# A nanobody against a Sinorhizobium phage ABA sandwich domain-containing protein

Target sequence: MDLQRVLKRLENADSPSRSLDAAIAEVIGWKKRVEETTDPKTGEKRVRTLWLVPAGDDVGRVPHYTSNLQDAFDLAHAIRPSQTGGCSWVDGRGTAIIGEGEYVPAPSPALALCIAALRILQSEQPRAASG

Starting nanobody, numbered sequentially along its chain: QVQLQESGGGLVQPGGSLRLSCAASGSFFYILPMGWYRQAPGKQREQVATIIGDSLITYADSVKGRFTISRDNAKNTVYLQMNSLKPEDTAVYYCNARWVPSSNRLQESWGQGTQVTVSS

Predicted starting complex, target first:
Amino acid sequence: MDLQRVLKRLENADSPSRSLDAAIAEVIGWKKRVEETTDPKTGEKRVRTLWLVPAGDDVGRVPHYTSNLQDAFDLAHAIRPSQTGGCSWVDGRGTAIIGEGEYVPAPSPALALCIAALRILQSEQPRAASG
Amino acid sequence: QVQLQESGGGLVQPGGSLRLSCAASGSFFYILPMGWYRQAPGKQREQVATIIGDSLITYADSVKGRFTISRDNAKNTVYLQMNSLKPEDTAVYYCNARWVPSSNRLQESWGQGTQVTVSS
């Protein structure tokens, strides 16, 4: 999924969700695999969704980026290590800032931090030399 | 426990090219981003180029259009092709990776650095 579209979803979200976590994961390199198998004894079809880790083939669990503050921090650190930043909350609502970026409000601190981190990533994307 | 090994630095004339390589080894569940940072004498270390996953790339403004980062996931190796080199590109170039061990917390590794010198 496109980074710009994921950012719009995050900025318009009313709450954290696993669907938002999955969208973030796809942006940063997690790959979704949907497997359909048929039970040879019953003929019953099964559909499984597997998530492959970034730049690899191992199966993993997508972090809870939008609801777990540690997972959101790890995302921000992966995008920009050694940055000054802050996160605050009032009545469950969050605000985050990374470096000299804008203050980002959101329905939760983790979601605010995710938006701040992905905005930095978006601002640094190449226009003419994509890899 | 990820170790990073850089290679490809050296002395080059202005307008020349170099290709840096950085190979990751050790034990890890996965490596999220890999990239290059540089530090010139008297300056703070700065990001040069980073790649997340297969194709999500960032460049410093000062290198856009001249440098290209790429990644060989099978070898856990990242490359920095540096073209049209300028004296201001002179620095120690460090490889960086953020990676996840089986025990779940993101970790960071740095290489020891490779010198790039651009002089006439």

The site on this Sinorhizobium protein combined helical surfaces, around target I28, A78 and L121, with the loops carrying W30, V53 and P54. The binder's CDR1 reached from those loops to A78. CDR2 lay against V27, I28 and the stretch from L121 to P126, while CDR3 followed the helix from Q70 to A78.

All structures and binding effects here are computed estimates, untested by experiment. Each trial was compared with its parent, the best design up to that point.

## CDR2 and the contacts around it

Trial 1 combined I52V, T58H and R105K. Binder I52 had packed against target I28, I79 and L121, T58 against E124, and R105 against Q70. Computationally, the variant bound far less favorably than the parent. It had no reliable placement on the target, and the loss could not be assigned to one edit.

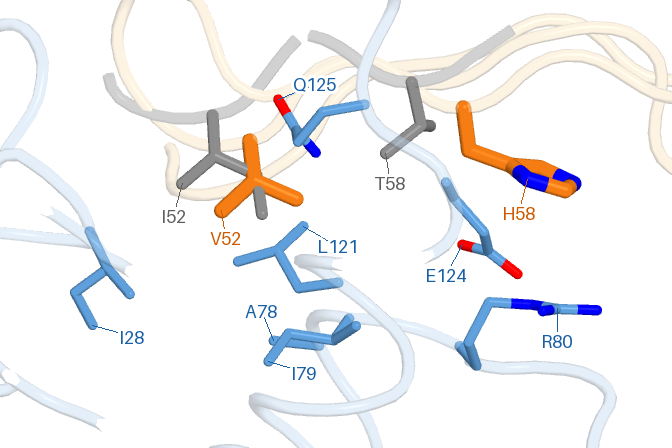
I52V and T58H near target I28, L121 and E124, with old side chains gray, new ones orange and target residues blue. In every panel, a dashed line is a polar contact in that particular model; only those that persist from model to model count as bonds in the text.

Trial 2 paired L56V with R98E. Binder L56 had touched target V27, L121 and Q125, while R98 lay against H77 and A78 and hydrogen-bonded to their backbone. With these edits, predicted binding was greatly weakened. No dependable pose emerged. Glutamate cannot donate arginine's hydrogen bonds and valine has less reach than leucine, so either could have contributed.

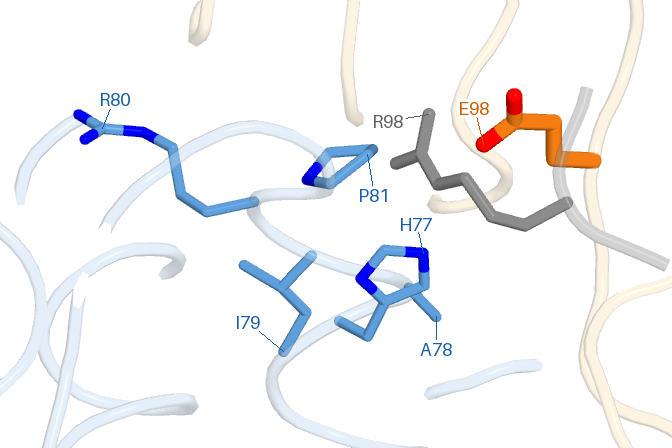
R98E near target H77, A78 and P81.

Trial 3 made S55V, at a CDR2 serine with no consistent target contact. The variant's modeled hold was far looser than the parent's. Its position became uncertain, which the contacts did not explain. Perhaps the loop needed a backbone shape that β-branched valine adopts poorly.

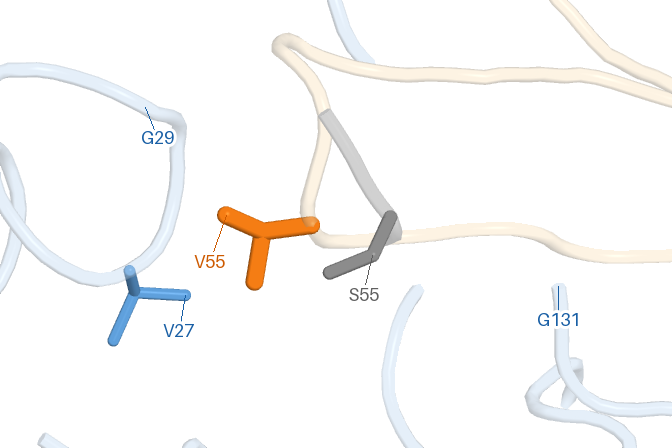
S55V laid onto the parent's pose, near target V27 and G29.

## CDR1 and its neighbors

Trial 4 joined Y30D to R98A. Binder Y30 had rested on target W30, V53 and P54, and R98 had bonded to the backbone of H77 and A78. Predicted binding deteriorated sharply. The complex could not be placed with confidence, plausibly because a charge replaced the ring on a nonpolar patch while arginine's hydrogen bonds were also removed.

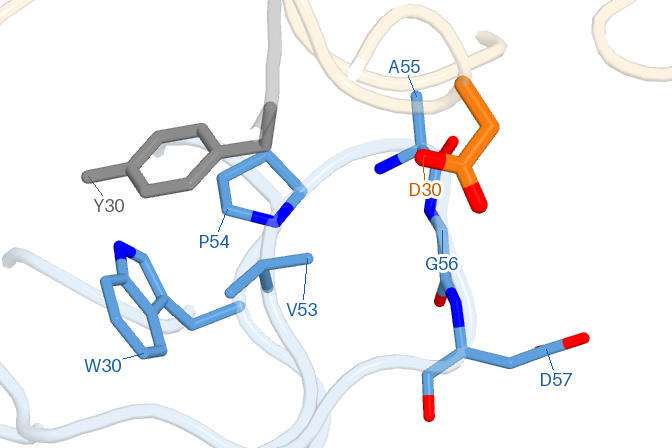
Y30D laid onto the parent's pose, near target W30, V53 and P54.

Trial 5 introduced F29L, W99Y and S102Y. Binder F29 had packed on target V53, D58 and G60, while the two CDR3 residues made no lasting contact. The computed effect on binding was favorable, and all three edits were carried forward. L29 only grazed V53 and D58, neither tyrosine settled on the target, and binder R105 left Q70. These contacts did not explain the gain.

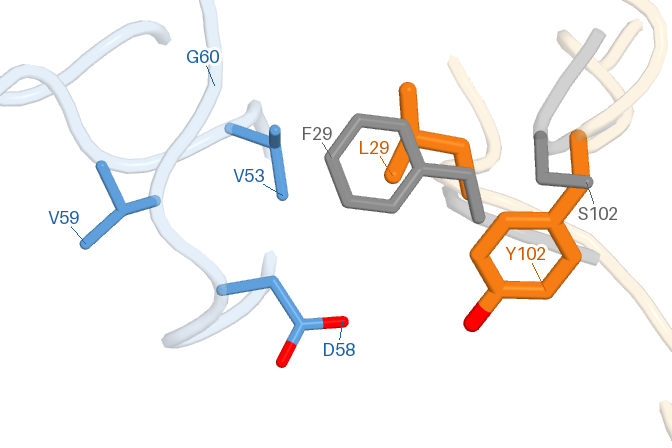
F29L and S102Y, with target V53, D58 and G60.

Trial 6 combined T58R, L106K and E108W. Binder T58 had touched target E124 and, in this parent, hydrogen-bonded to Q125. L106 had covered D74, H77 and A78, and E108 had brushed P81. Here the edits lowered predicted binding greatly. No convincing pose remained, so placing positive charges near target acids was evidently not enough, at least alongside the bulky tryptophan.

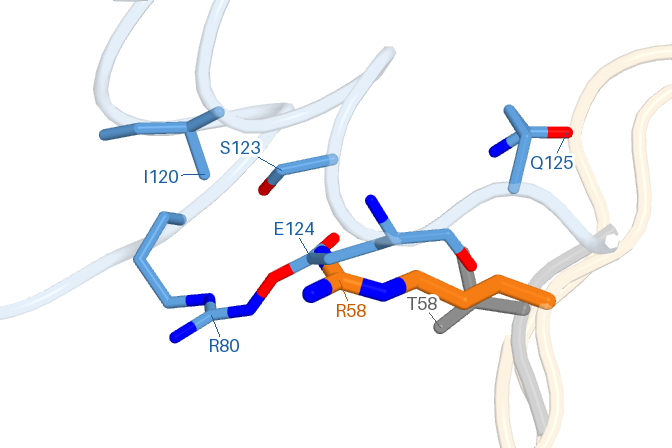
T58R laid onto the parent's pose, near target R80, E124 and Q125.

Trial 7 made L32Q, replacing a leucine set against target I28, P54 and A78. In the model, the variant bound less favorably than the parent. Q32 kept P54 and hydrogen-bonded to the backbone of I28, and binder L29 settled onto V53, but R98 lost its bond to H77. The new hydrogen bond probably did not repay the cost of burying an amide among nonpolar side chains.

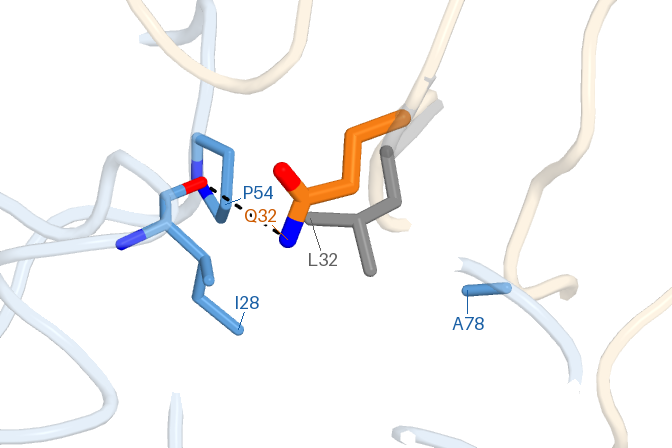
L32Q near target I28, P54 and A78.

## The CDR2 backbone and target E124

Trial 8 paired G53D with I57P. Binder G53 had just skimmed target I28 and G29, and I57 had made a backbone hydrogen bond to Q125. With both introduced, predicted binding was severely weakened. The pose was no longer reliable. Aspartate may have crowded a close approach, while proline restricts the backbone and has no amide hydrogen to donate.

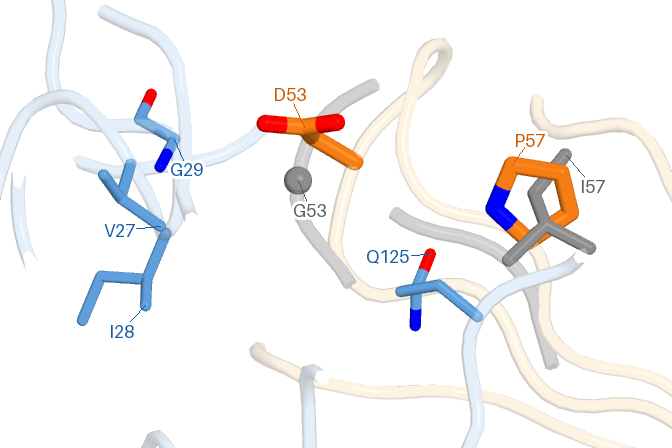
G53D and I57P laid onto the parent's pose, near target I28, G29 and Q125.

Trial 9 made T58H alone, changing the threonine that met target E124 and Q125. The predicted hold was neither firmer nor looser, and the parent was kept. H58 packed on E124 and bonded to its backbone in place of Q125. Binder R98 gained packing on H77, while I52 left L121. This apparently even exchange suggested that histidine alone had not caused the loss in trial 1, although the parent differed.

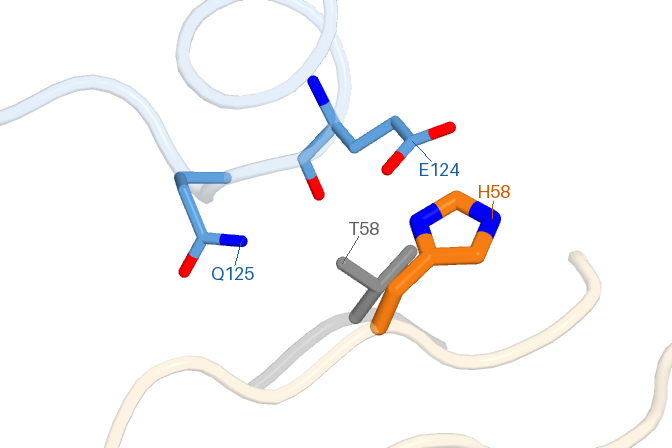
T58H beside target E124 and Q125.

## The nonpolar surface at target I28 and A78

Trial 10 made P33V, where the binder's proline had rested on target A78. Predicted binding improved greatly, and this variant became the parent. V33 still packed on A78 and binder R105 regained Q70, although L32 left A78 and R98 lost its bond to H77. The contacts alone did not explain so large a gain. Valine may have suited the start of the β-strand better while keeping a compact, nonpolar contact.

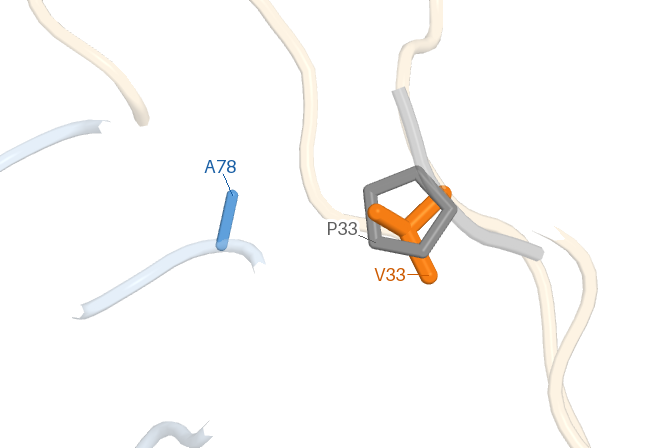
P33V beside target A78.

Trial 11 made I52L, at an isoleucine then touching target I28 and L121. The computed effect was neutral, and the parent stayed. L52 kept I28 but not L121, and binder D54 lost its salt bridge to target K31. A hydrophobe of the same size seemed sufficient here, and that salt bridge appeared dispensable.

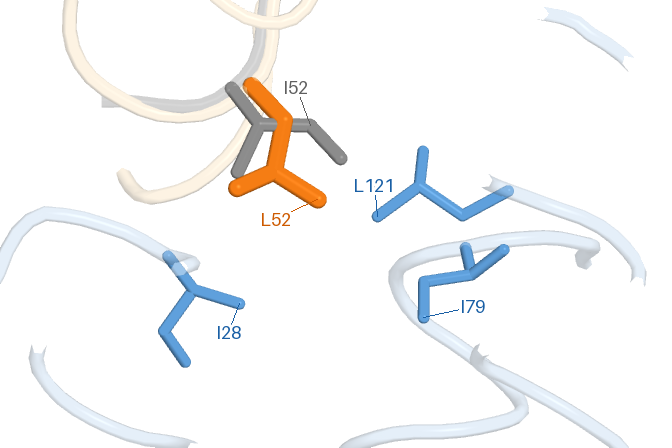
I52L near target I28, I79 and L121.

Trial 12 combined L56S, T58K and L106K. Binder L56 had packed on target V27, T58 had met E124 and Q125, and L106 had covered D74, H77 and A78. These edits lowered predicted binding steeply. No trustworthy pose was found. Giving up both leucines for polar residues was a plausible cause, though T58K could not be excluded.

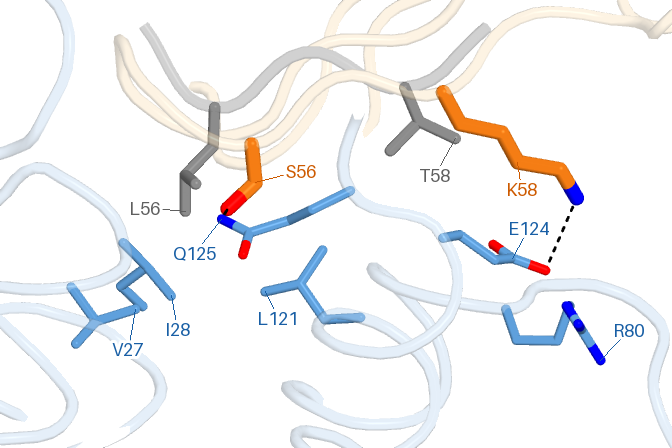
L56S and T58K near target V27, L121 and E124.

Trial 13 brought together L32I, G53L and T58F. Binder L32 had touched target I28 and P54, G53 had skimmed I28, P54 and A55, and T58 had met E124 and Q125. Computationally, the variant bound much less favorably. I32 moved to A78, L53 met target G29, and F58 lay on R80 and E124. Binder L29 and L56 gained packing, but the salt bridge to K31 disappeared. The added bulk may have shifted the binder into a poorer fit despite its new contacts.

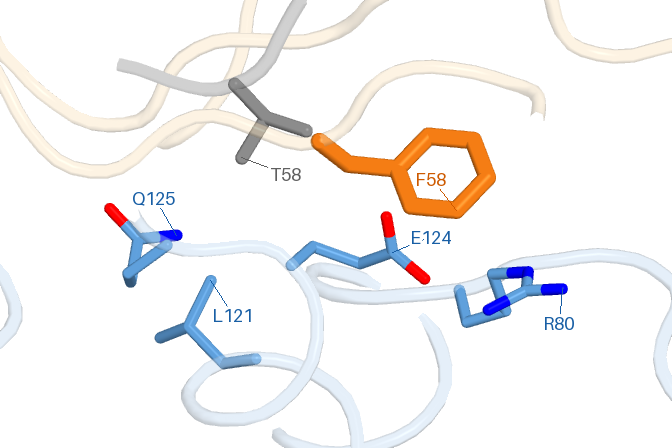
T58F near target R80, E124 and Q125.

## CDR1 at target V53 and A78

Trial 14 combined Y30V, L56I and E108T. Binder Y30 had covered target W30, V53 and P54, L56 had touched V27, and E108 had grazed H77 and P81. With these edits, modeled binding was greatly weakened. V30 kept V53 and P54 but lost W30, I56 added L121, and T108 made no steady contact. The salt bridge to K31 and binder T58's bond to Q125 also went. Losing the aromatic contact with W30 was a plausible cause, though it was not isolated.

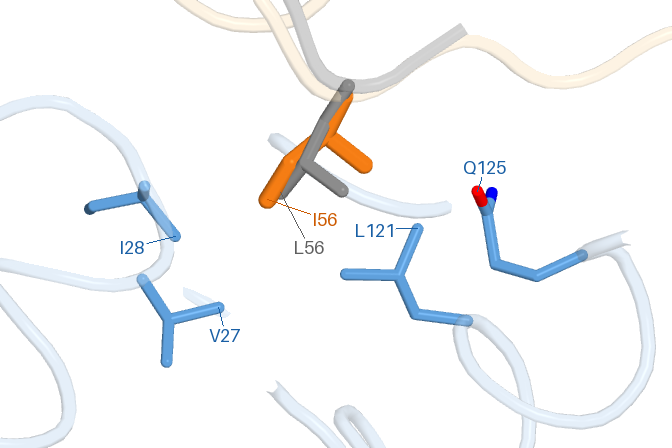
L56I near target V27, I28 and L121.

Trial 15 paired L29M with V33L. Binder L29 had lightly touched target V53 and D58, and V33 had packed on A78. The predicted hold was looser than the parent's. M29 packed on V53, but L33 scarcely reached A78, and binder T58 lost its bond to Q125. Leucine may have fitted position 33 less well than compact valine, although methionine could have shared the cost.

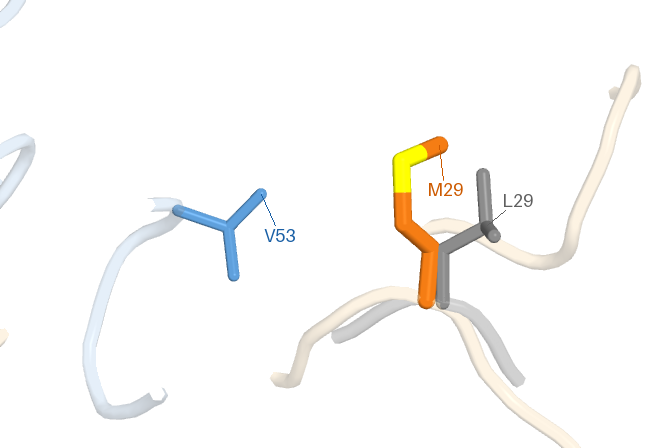
L29M beside target V53.

Trial 16 introduced L29K, V33D and E108N. Binder L29 had brushed target V53 and D58, V33 had sat on A78, and E108 had grazed H77 and P81. Predicted binding deteriorated greatly. The binder had no well-defined placement. Aspartate against the methyl group of A78 was a likely liability, since burying a charge without a partner is costly.

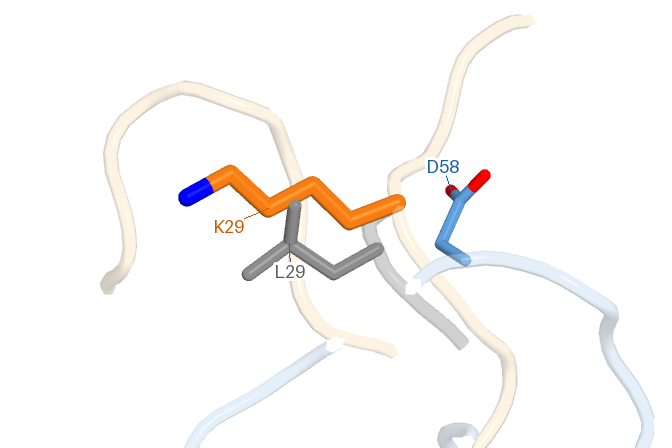
L29K near target D58.

## CDR3 along the helix

Trial 17 made L106F, replacing the leucine on target D74, H77 and A78. The computed effect was unfavorable. F106 kept D74 and A78 but lost H77, suggesting that a flat ring followed this helical surface less well than a branched aliphatic chain.

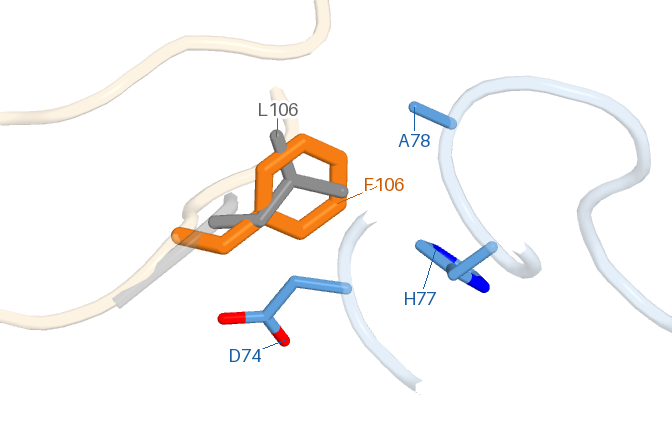
L106F near target D74, H77 and A78.

Trial 18 paired S103G with N104G, at CDR3 residues with no steady target contact. Here the edits raised predicted binding, and both were kept. Neither glycine engaged the target, but neighboring binder R105 gained a salt bridge to D71, and L29 packed on V53. The freer backbone may have helped the arginine reach the acidic face of the helix.

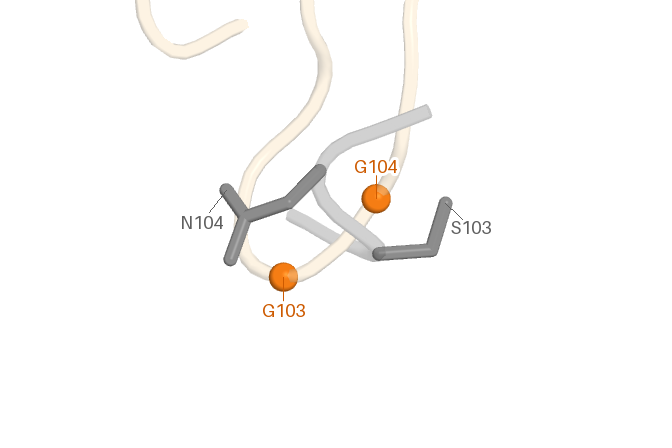
S103G and N104G, with no target residue close enough to be drawn.

## What the target wants from a binder

The best design carried F29L, P33V, W99Y, S102Y, S103G and N104G, and was predicted to bind far better than the start, with a confidently modeled interface.

Final sequence: QVQLQESGGGLVQPGGSLRLSCAASGSFLYILVMGWYRQAPGKQREQVATIIGDSLITYADSVKGRFTISRDNAKNTVYLQMNSLKPEDTAVYYCNARYVPYGGRLQESWGQGTQVTVSS

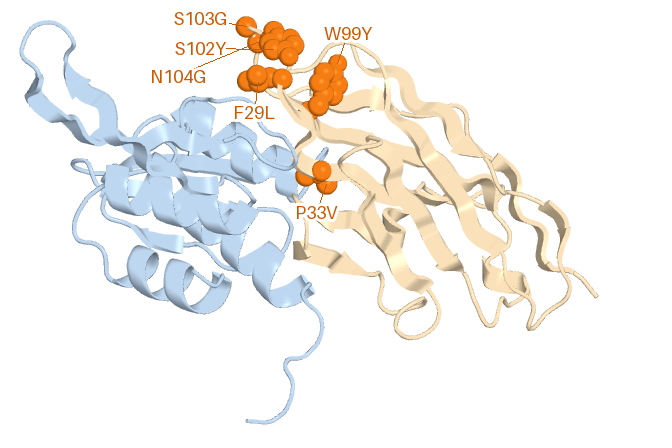
The final complex, with the target pale blue, the binder pale orange and side chains that differ from the start as orange spheres.

The predictions favored a nonpolar center. In the binder, that meant valine at 33 on target A78, leucine at 32 on I28 and P54, isoleucine or leucine at 52 on I28, and leucine at 106 on D74, H77 and A78. The best design also kept Y30 on target W30, V53 and P54, and L56 on V27, though neither was edited alone.

Polar contacts surrounded this center. Binder R98 bonded to the backbone of target A78, R105 formed salt bridges with D71 and D74, and the backbone of I57 bonded to Q125. Position 58 accepted threonine or histidine beside target E124, and the glycine pair before R105 was favored without touching the target.

The predictions argued against glutamine at binder position 32, valine at 55 and phenylalanine at 106. From combined edits, and so less certainly, they also argued against putting charges at the nonpolar contacts, replacing G53 or R98, and placing proline at 57.